Substitutions in an antibody Fv against ribonuclease P protein

The antibody covered a largely helical surface of the ribonuclease P protein component from Treponemataceae, together with the adjoining loops. Lysine and arginine lay among aromatic and polar side chains on the helices, while the loops presented an aspartate and an isoleucine.

Target sequence: MERSCLPKEERLCGAARIRDMFKKGHRYSCDGAKLFVLPNKLPYNRFVCTFKRHYGSAVQRNKARRLSKEVYRQMKSQLAVGADILLLVFPGSDTFSIRARQLYCLFKKADMFSIQSQQYETQLSEKD

Starting Fv: VH: EVTLKESGPALVKPTQTLTLTCTFSGFSLDEDRRIMGWIRQPPGKALEWLANIDWNDGKAYNPSLKNRLTISKDTSKNQVVLTMTNMDPVDTATYYCARVSYTDNDVWGQGTMVTVSS VL: DIQMTQSPSSLSASVGDRVTITCLASEDVLYGLAWYQQKPGKAPKLLIYAAAELFSGVPSRFSGSGSGTDYTLTISSLQPEDFATYYCQQNYRYPWTFGGGTKVEIK

Predicted structure:
């Protein structure tokens, strides 16, 4: 079971789009990570975690990717929708606490926190 | 320069409805993607969050005051309005309007004292 | 709702002292925590956002730390103008909630 699994439509993929994220994306920085954001005109966000060159072994990258997705999943209900999001992680300590601080700081700098996302998530959970 | 100013009645009778207006300048709620909110403070007591409204008309309320609060905005007038029904003497407080940048309250109005008494 | 327990409720200290104020959240707030200073008759002023980030124009003697449920505001060398009441606030989840405040008195 993927503990930090995102729905397939919320996963940012595609080499051309990822290249666009680096070229045209709005950029935000914090210690150990960068965030790239572009509008996508969808009713949801798409997220991808990628790494600086020479980040570490395949095992280390997979752990960091899972950790980053888990942190994102806990925050996503608080974010405005309609953006493609690329997180670039630098070599360094890979704990939940550090990643949470990084993502919280980056989303805050990007003005991505929104009340409407909490209402949207509530609507989607439909009781009947 | 960013400024916020609260306006409304200084005295309200019990059971009446309070309407407070926050008029702001130096930014656009919609274009700058800001959140605006209301906080109150009874004399000599702690701060209590009341409500927020965001640029996309998302709203959140203090559930201890649910059904009594309504927040709205008029972006063409640079205003945010709080309505609070069924006022009671315990609601006597200074009411602050505040802007949220990076989700924290970085700019506050001077506050307006509202007394609820007969 | 996330409850914020702030301690102490008041303290007295001398100019030059190191002062610490703690804020305990009933649940993890993931660095969504701010510190405010309020002087009598004035609106609060933001000191620290995102648990540890110093707001523009705030003296460097102020610092924030902590994670999860435990957060601390530190004044490294208390000055006479630091007489005030201090509040923490979590803004990670709605409803946003404040601590009960800490009144700092200069001896």
């Amino acid at each position: 079971m993927e503990r930090s699994c995102l729905p397939k439509e919320e996963r940012l993929c595609g080499a051309a789009r990822i290249r666009d994220m680096f070229k045209k994306g709005h950029r935000y920085s914090c210690d150990g990570a960068k965030l790239f954001v572009l509008p996508n005109k969808l009713p949801y966000n798409r997220f991808v975690c990628t790494f600086k060159r020479h980040y570490g072994s395949a095992v280390q990258r997979n752990k960091a990717r899972r950790l980053s997705k888990e942190v994102y999943r806990q925050m996503k209900s608080q974010l405005a929708v309609g953006a493609d999001i690329l997180l670039l992680v630098f070599p360094g300590s890979d704990t939940f606490s550090i990643r949470a601080r990084q993502l919280y700081c980056l989303f805050k700098k990007a003005d991505m926190f929104s009340i409407q996302s909490q209402q949207y998530e509530t609507q989607l959970s439909e009781k009947d | 320069e960013v400024t916020l100013k609260e306006s409304g009645p200084a005295l309200v009778k019990p059971t009446q409805t309070l309407t407070l207006t926050c008029t702001f300048s130096g930014f656009s709620l919609d274009e700058d993607r800001r959140i605006m909110g209301w906080i109150r403070q009874p004399p000599g007591k702690a701060l209590e969050w009341l409500a927020n409204i965001d640029w996309n008309d998302g709203k959140a309320y203090n559930p201890s005051l649910k059904n009594r609060l309504t927040i709205s905005k008029d972006t063409s007038k640079n205003q945010v309005v709080l309505t609070m029904t069924n006022m009671d003497p315990v609601d006597t407080a200074t009411y602050y309007c505040a802007r949220v940048s990076y989700t924290d309250n970085d700019v506050w109005g001077q506050g307006t004292m509202v007394t609820v008494s007969s | 709702d996330i409850q914020m327990t702030q301690s102490p409720s008041s303290l007295s200290a001398s100019v030059g002292d190191r002062v610490t104020i703690t804020c305990l959240a009933s649940e993890d707030v993931l660095y969504g925590l701010a510190w405010y200073q309020q002087k009598p008759g004035k609106a609060p002023k933001l000191l620290i956002y995102a648990a540890a980030e110093l707001f523009s124009g705030v003296p460097s003697r102020f610092s924030g730390s902590g994670s999860g449920t435990d957060y601390t505001l530190t004044i490294s060398s208390l000055q006479p103008e630091d007489f005030a009441t201090y509040y923490c606030q979590q803004n990670y989840r709605y409803p946003w909630t404040f601590g009960g405040g800490t009144k700092v008195e200069i001896k």

HC and LC mark the antibody's heavy and light chains, and numbering runs sequentially along each chain. All structures and binding outcomes here were computed, not measured. Each variant was built on the best design so far, and its substitution was kept only if predicted binding improved.

1. Binding was assessed for HC G58W, and the variant was predicted to bind less strongly than the starting design. In CDR-H2, HC Gly58 had grazed target Ile115 and Gln116. The variant could not be placed reliably, so it is only an inference that tryptophan crowded the site or strained a loop suited to glycine.

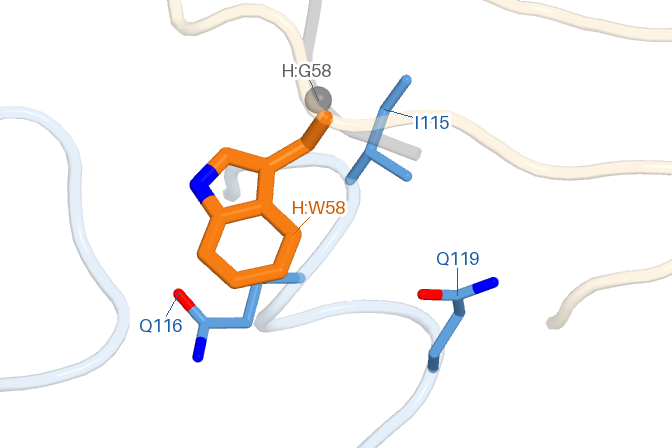
HC G58W near target Ile115, Gln116 and Gln119, with old side chains gray, new ones orange and target residues blue in all close-ups. Here and below, any dashes link polar atoms that lie close in one sampled model; the text counts only contacts that most of the models share.

2. As for HC D54L, it bound the target worse in the model. HC Asp54, in CDR-H2, had rested against target Ile115 and hydrogen-bonded to its backbone. Leucine's side chain cannot make that bond, a plausible cause of the loss, although the variant's geometry was uncertain.

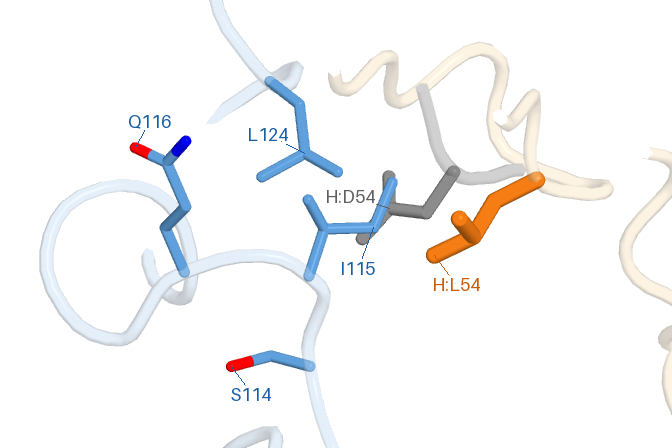
HC D54L with target Ser114, Ile115, Gln116 and Leu124.

3. Benchmarked against the best design so far, LC Y92H ranked lower for predicted binding. LC Tyr92, in CDR-L3, had leaned on target Gln78. No dependable structure emerged for histidine, whose smaller, more polar ring may have covered this surface less well.

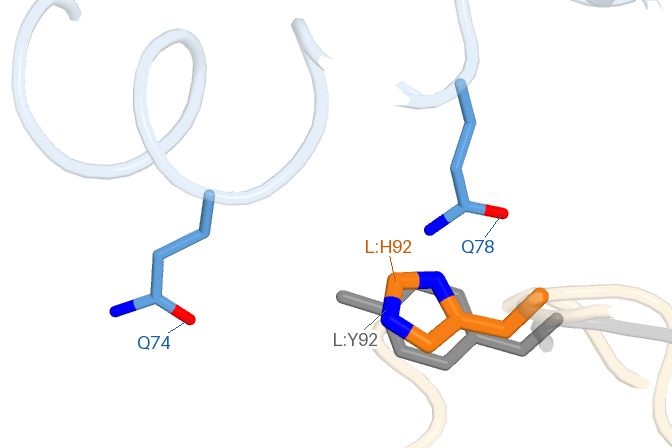
LC Y92H beside target Gln74 and Gln78.

4. When HC Y102D was assessed, its computed binding was weaker than that of the best design so far. HC Tyr102, in CDR-H3, had lain against target Lys108 and Lys109. Aspartate complements their charge, but the ring may have better suited their long hydrocarbon stems. The new contacts remained unresolved.

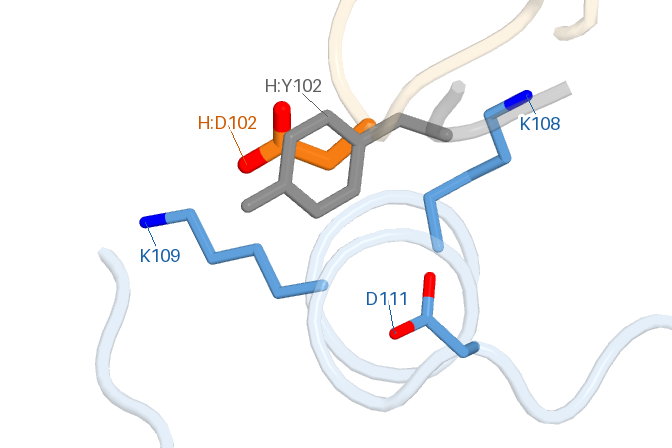
HC Y102D with target Lys108, Lys109 and Asp111.

5. With HC N52I, the antibody was predicted to bind worse. HC Asn52, in CDR-H2, had only brushed target Ile115. A hydrophobic replacement might seem a good match for that neighbour, but the variant had no trustworthy placement, and the contacts did not explain the loss.

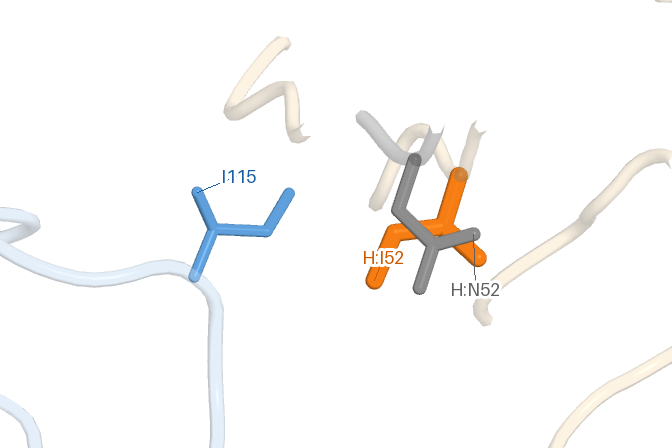
HC N52I next to target Ile115.

6. Set against the best design so far, HC R33E ranked far lower for predicted binding. HC Arg33, in CDR-H1, had made marginal contact with target Ala80 and Asp111. Reversing its charge may have turned attraction to that aspartate into repulsion, though the variant's pose was too uncertain to confirm this.

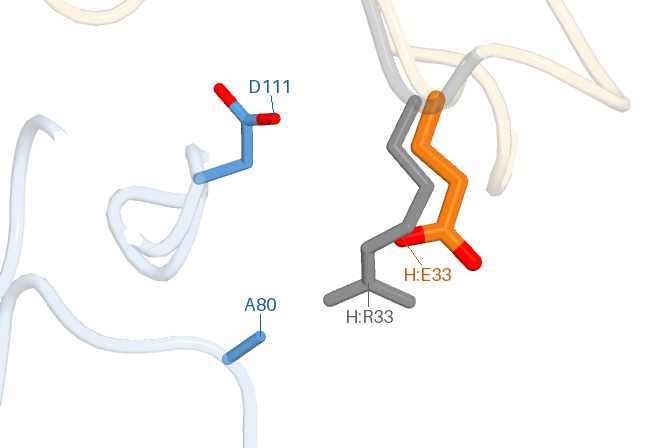
HC R33E laid onto the earlier design's pose, with target Ala80 and Asp111.

7. On assessment, LC Y92W was predicted to bind more strongly than the best design so far and was carried forward. Where tyrosine had met target Gln78, tryptophan also reached target Gln74, Met75 and Tyr104. LC Tyr31 gained contact with target Tyr104 too. Together with the histidine result, this suggested that the site rewarded a broad aromatic surface.

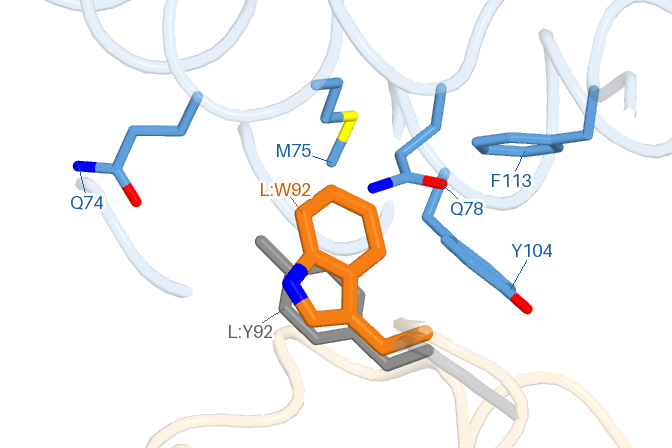
LC Y92W among target Gln74, Met75, Gln78, Tyr104 and Phe113.

8. As for LC N91D, its modelled binding was about the same, so asparagine stayed. This CDR-L3 position kept its hydrogen bond to target Tyr104, adding a backbone hydrogen bond with that residue and a salt bridge to target Lys108. That lysine, however, lost its salt bridge with HC Asp104 and its backbone hydrogen bond with HC Ser101. HC Thr103 replaced HC Tyr102 against target Lys109, and LC Ala50 met target Cys105. Gains and losses apparently cancelled.

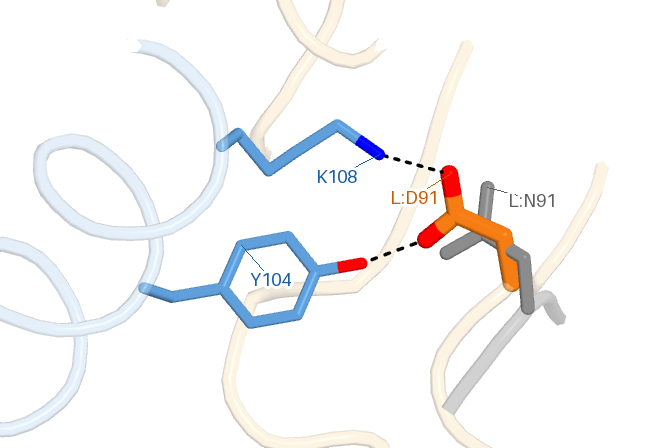
LC N91D with target Tyr104 and Lys108.

9. Compared with the best design so far, HC R33Y ranked lower for computed binding. Tyrosine settled against target Asp111, which arginine had only skimmed, but HC Trp55 lost its packing with target Ala80, as did LC Tyr31 with target Tyr104. Both this and the glutamate variant removed a positive charge near the aspartate, suggesting that the charge was useful.

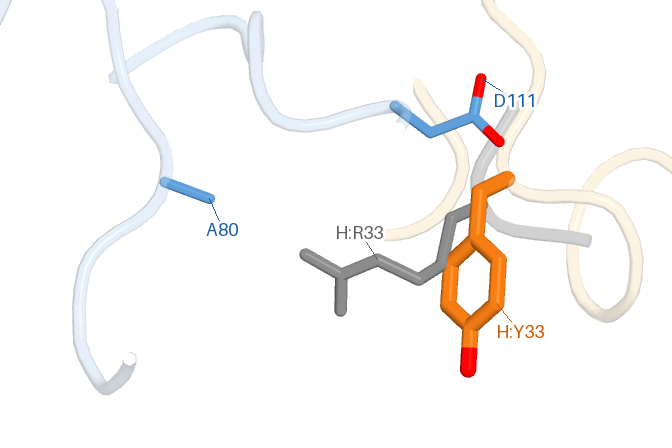
HC R33Y beside target Ala80 and Asp111.

10. Assessed for binding, HC K59L was predicted to hold about as strongly as the best design so far. HC Lys59, in CDR-H2, had glanced off target Ile115 and Gln118, and leucine only brushed the former. Packing was lost between HC Trp55 and target Ser114, and between LC Trp92 and target Gln74, at no evident cost.

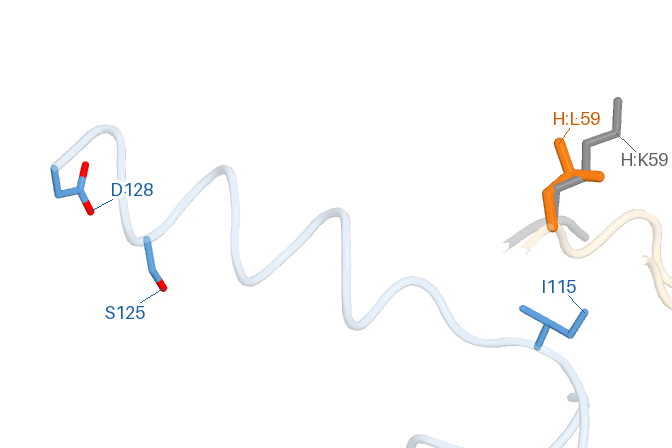
HC K59L with target Ile115, Ser125 and Asp128.

11. With HC K59R, expected binding was about the same, and lysine remained. Arginine traded the faint contacts with target Ile115 and Gln118 for a backbone hydrogen bond with target Gln119. Since neither removing the charge nor adding this bond mattered, the position probably contributed little.

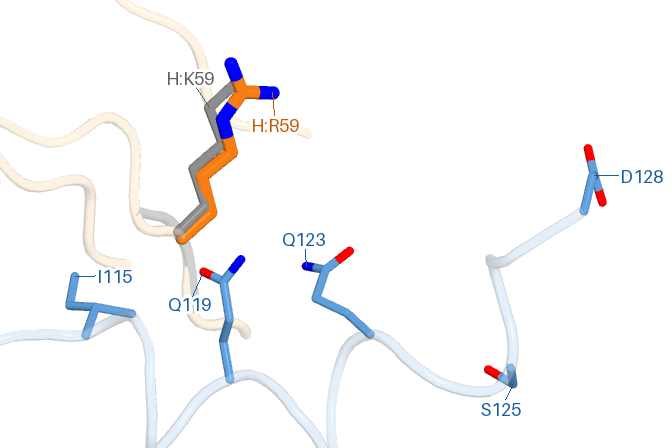
HC K59R near target Ile115, Gln119, Gln123, Ser125 and Asp128.

12. Benchmarked against the best design so far, LC Y31L ranked far lower for predicted binding. LC Tyr31, in CDR-L1, had hydrogen-bonded to the side chain and backbone of target Ser97 and nestled against target Ser97, Ala100, Arg101 and Tyr104. The leucine complex could not be modelled with confidence; its branched side chain may have fitted poorly where a flat ring had lain.

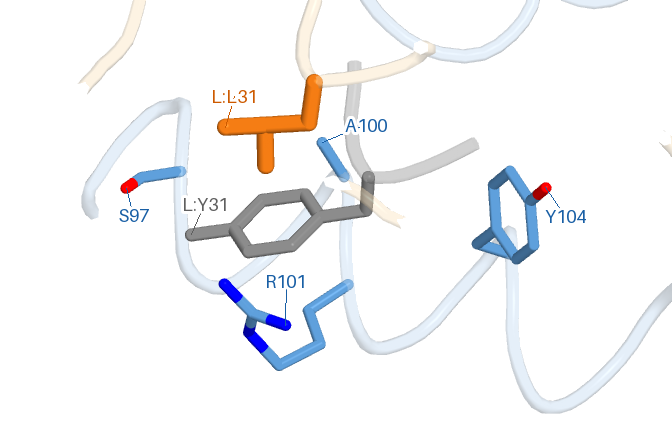
LC Y31L with target Ser97, Ala100, Arg101 and Tyr104.

13. When LC Y31A was assessed, it was predicted to bind more strongly than the best design so far and was kept. Of tyrosine's contacts, alanine retained only the packing against target Arg101, so the contacts did not explain the gain. Perhaps a small side chain let the surfaces settle together more easily than either tyrosine or leucine allowed.

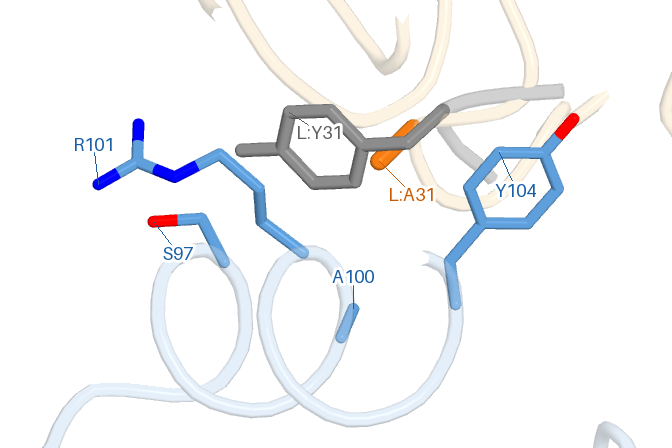
LC Y31A with target Ser97, Ala100, Arg101 and Tyr104.

14. As for LC N91D, now on the design carrying LC Y31A/Y92W, it bound better in the model and was retained. Aspartate again preserved the hydrogen bond to target Tyr104, added a backbone one and formed a salt bridge with target Lys108. As before, HC Ser101 and Asp104 lost their bonds to that lysine, and HC Tyr102 left target Lys109. This time, LC Trp92 gained a backbone hydrogen bond with target Gln78. The two backgrounds differed only at LC position 31, so alanine there may have allowed a better fit.

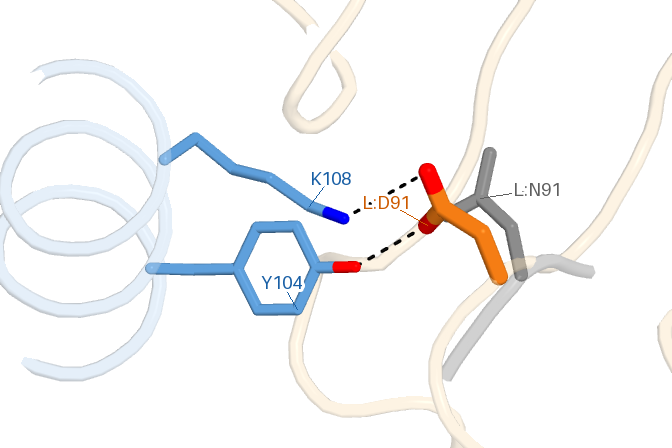
LC N91D with target Tyr104 and Lys108.

15. Relative to the best design so far, LC E53R ranked far lower for computed binding. Both side chains at this CDR-L2 position rested on target Cys105, but arginine brought a positive charge close to target Lys109. Repulsion probably outweighed the new packing of HC Thr103 against target Lys108.

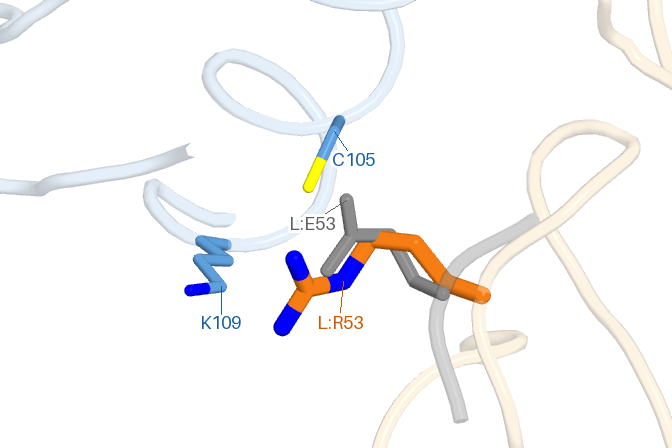
LC E53R beside target Cys105 and Lys109.

16. Binding was assessed for LC A31S, and the variant was predicted to roughly match the best design so far, so alanine stayed. Serine likewise lay against target Arg101, while LC Leu30 gained contact with target Met75. Small size seemed to matter more here than polarity.

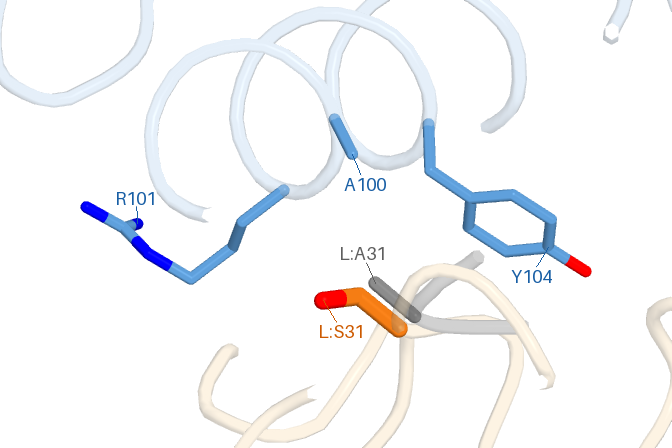
LC A31S near target Ala100, Arg101 and Tyr104.

17. With HC T103G, modelled binding was about the same, and threonine remained. HC Thr103, in CDR-H3, had pressed against target Lys109, whereas glycine made no lasting contact with the target. That packing apparently added little.

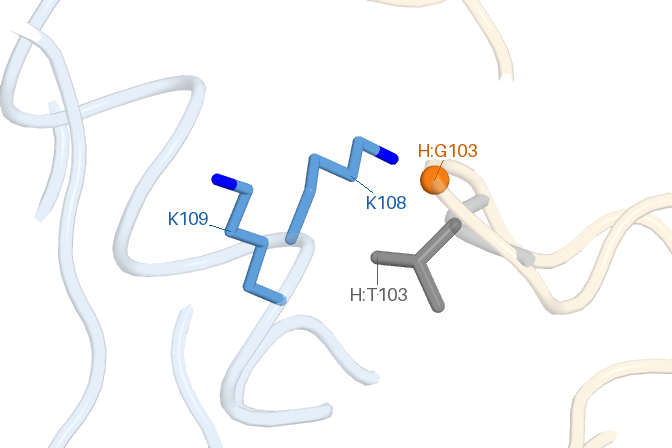
HC T103G with target Lys108 and Lys109.

The best design overall carried LC Y31A/N91D/Y92W and an unchanged HC. It ranked far above the start for predicted binding, and its interface was modelled with moderate confidence.

Final Fv: VH: EVTLKESGPALVKPTQTLTLTCTFSGFSLDEDRRIMGWIRQPPGKALEWLANIDWNDGKAYNPSLKNRLTISKDTSKNQVVLTMTNMDPVDTATYYCARVSYTDNDVWGQGTMVTVSS VL: DIQMTQSPSSLSASVGDRVTITCLASEDVLAGLAWYQQKPGKAPKLLIYAAAELFSGVPSRFSGSGSGTDYTLTISSLQPEDFATYYCQQDWRYPWTFGGGTKVEIK

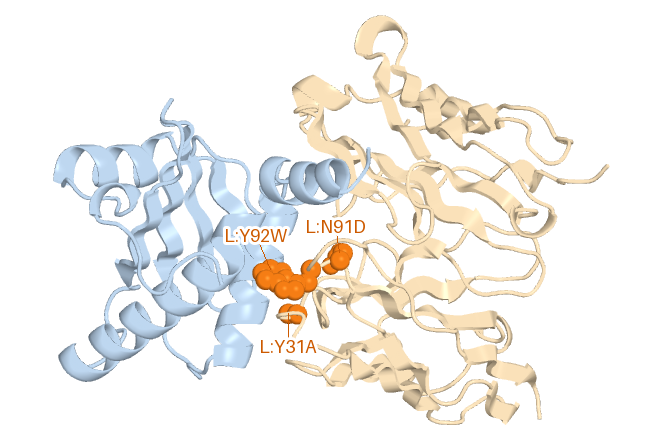
The whole final complex, with the target pale blue, the antibody pale orange and the side chains that differ from the start as orange spheres.

Against this target's helices, the predictions favored a broad aromatic at LC 92, covering target Met75, Gln78 and Tyr104, and a small residue, alanine or serine, at LC 31 beside target Arg101. With LC Ala31 in place, they also favored aspartate at LC 91, engaging target Tyr104 and Lys108. They supported keeping HC Tyr102 against target Lys108, HC Asp54 at the backbone of target Ile115, and HC Arg33 near target Asp111, with which the untested HC Arg34 formed a salt bridge. HC 59 and 103 tolerated the substitutions tried. The predictions disfavored histidine at LC 92, isoleucine at HC 52 and tryptophan at HC 58, and weighed most heavily against leucine at LC 31 and against like charges: glutamate at HC 33 near target Asp111, or arginine at LC 53 near target Lys109.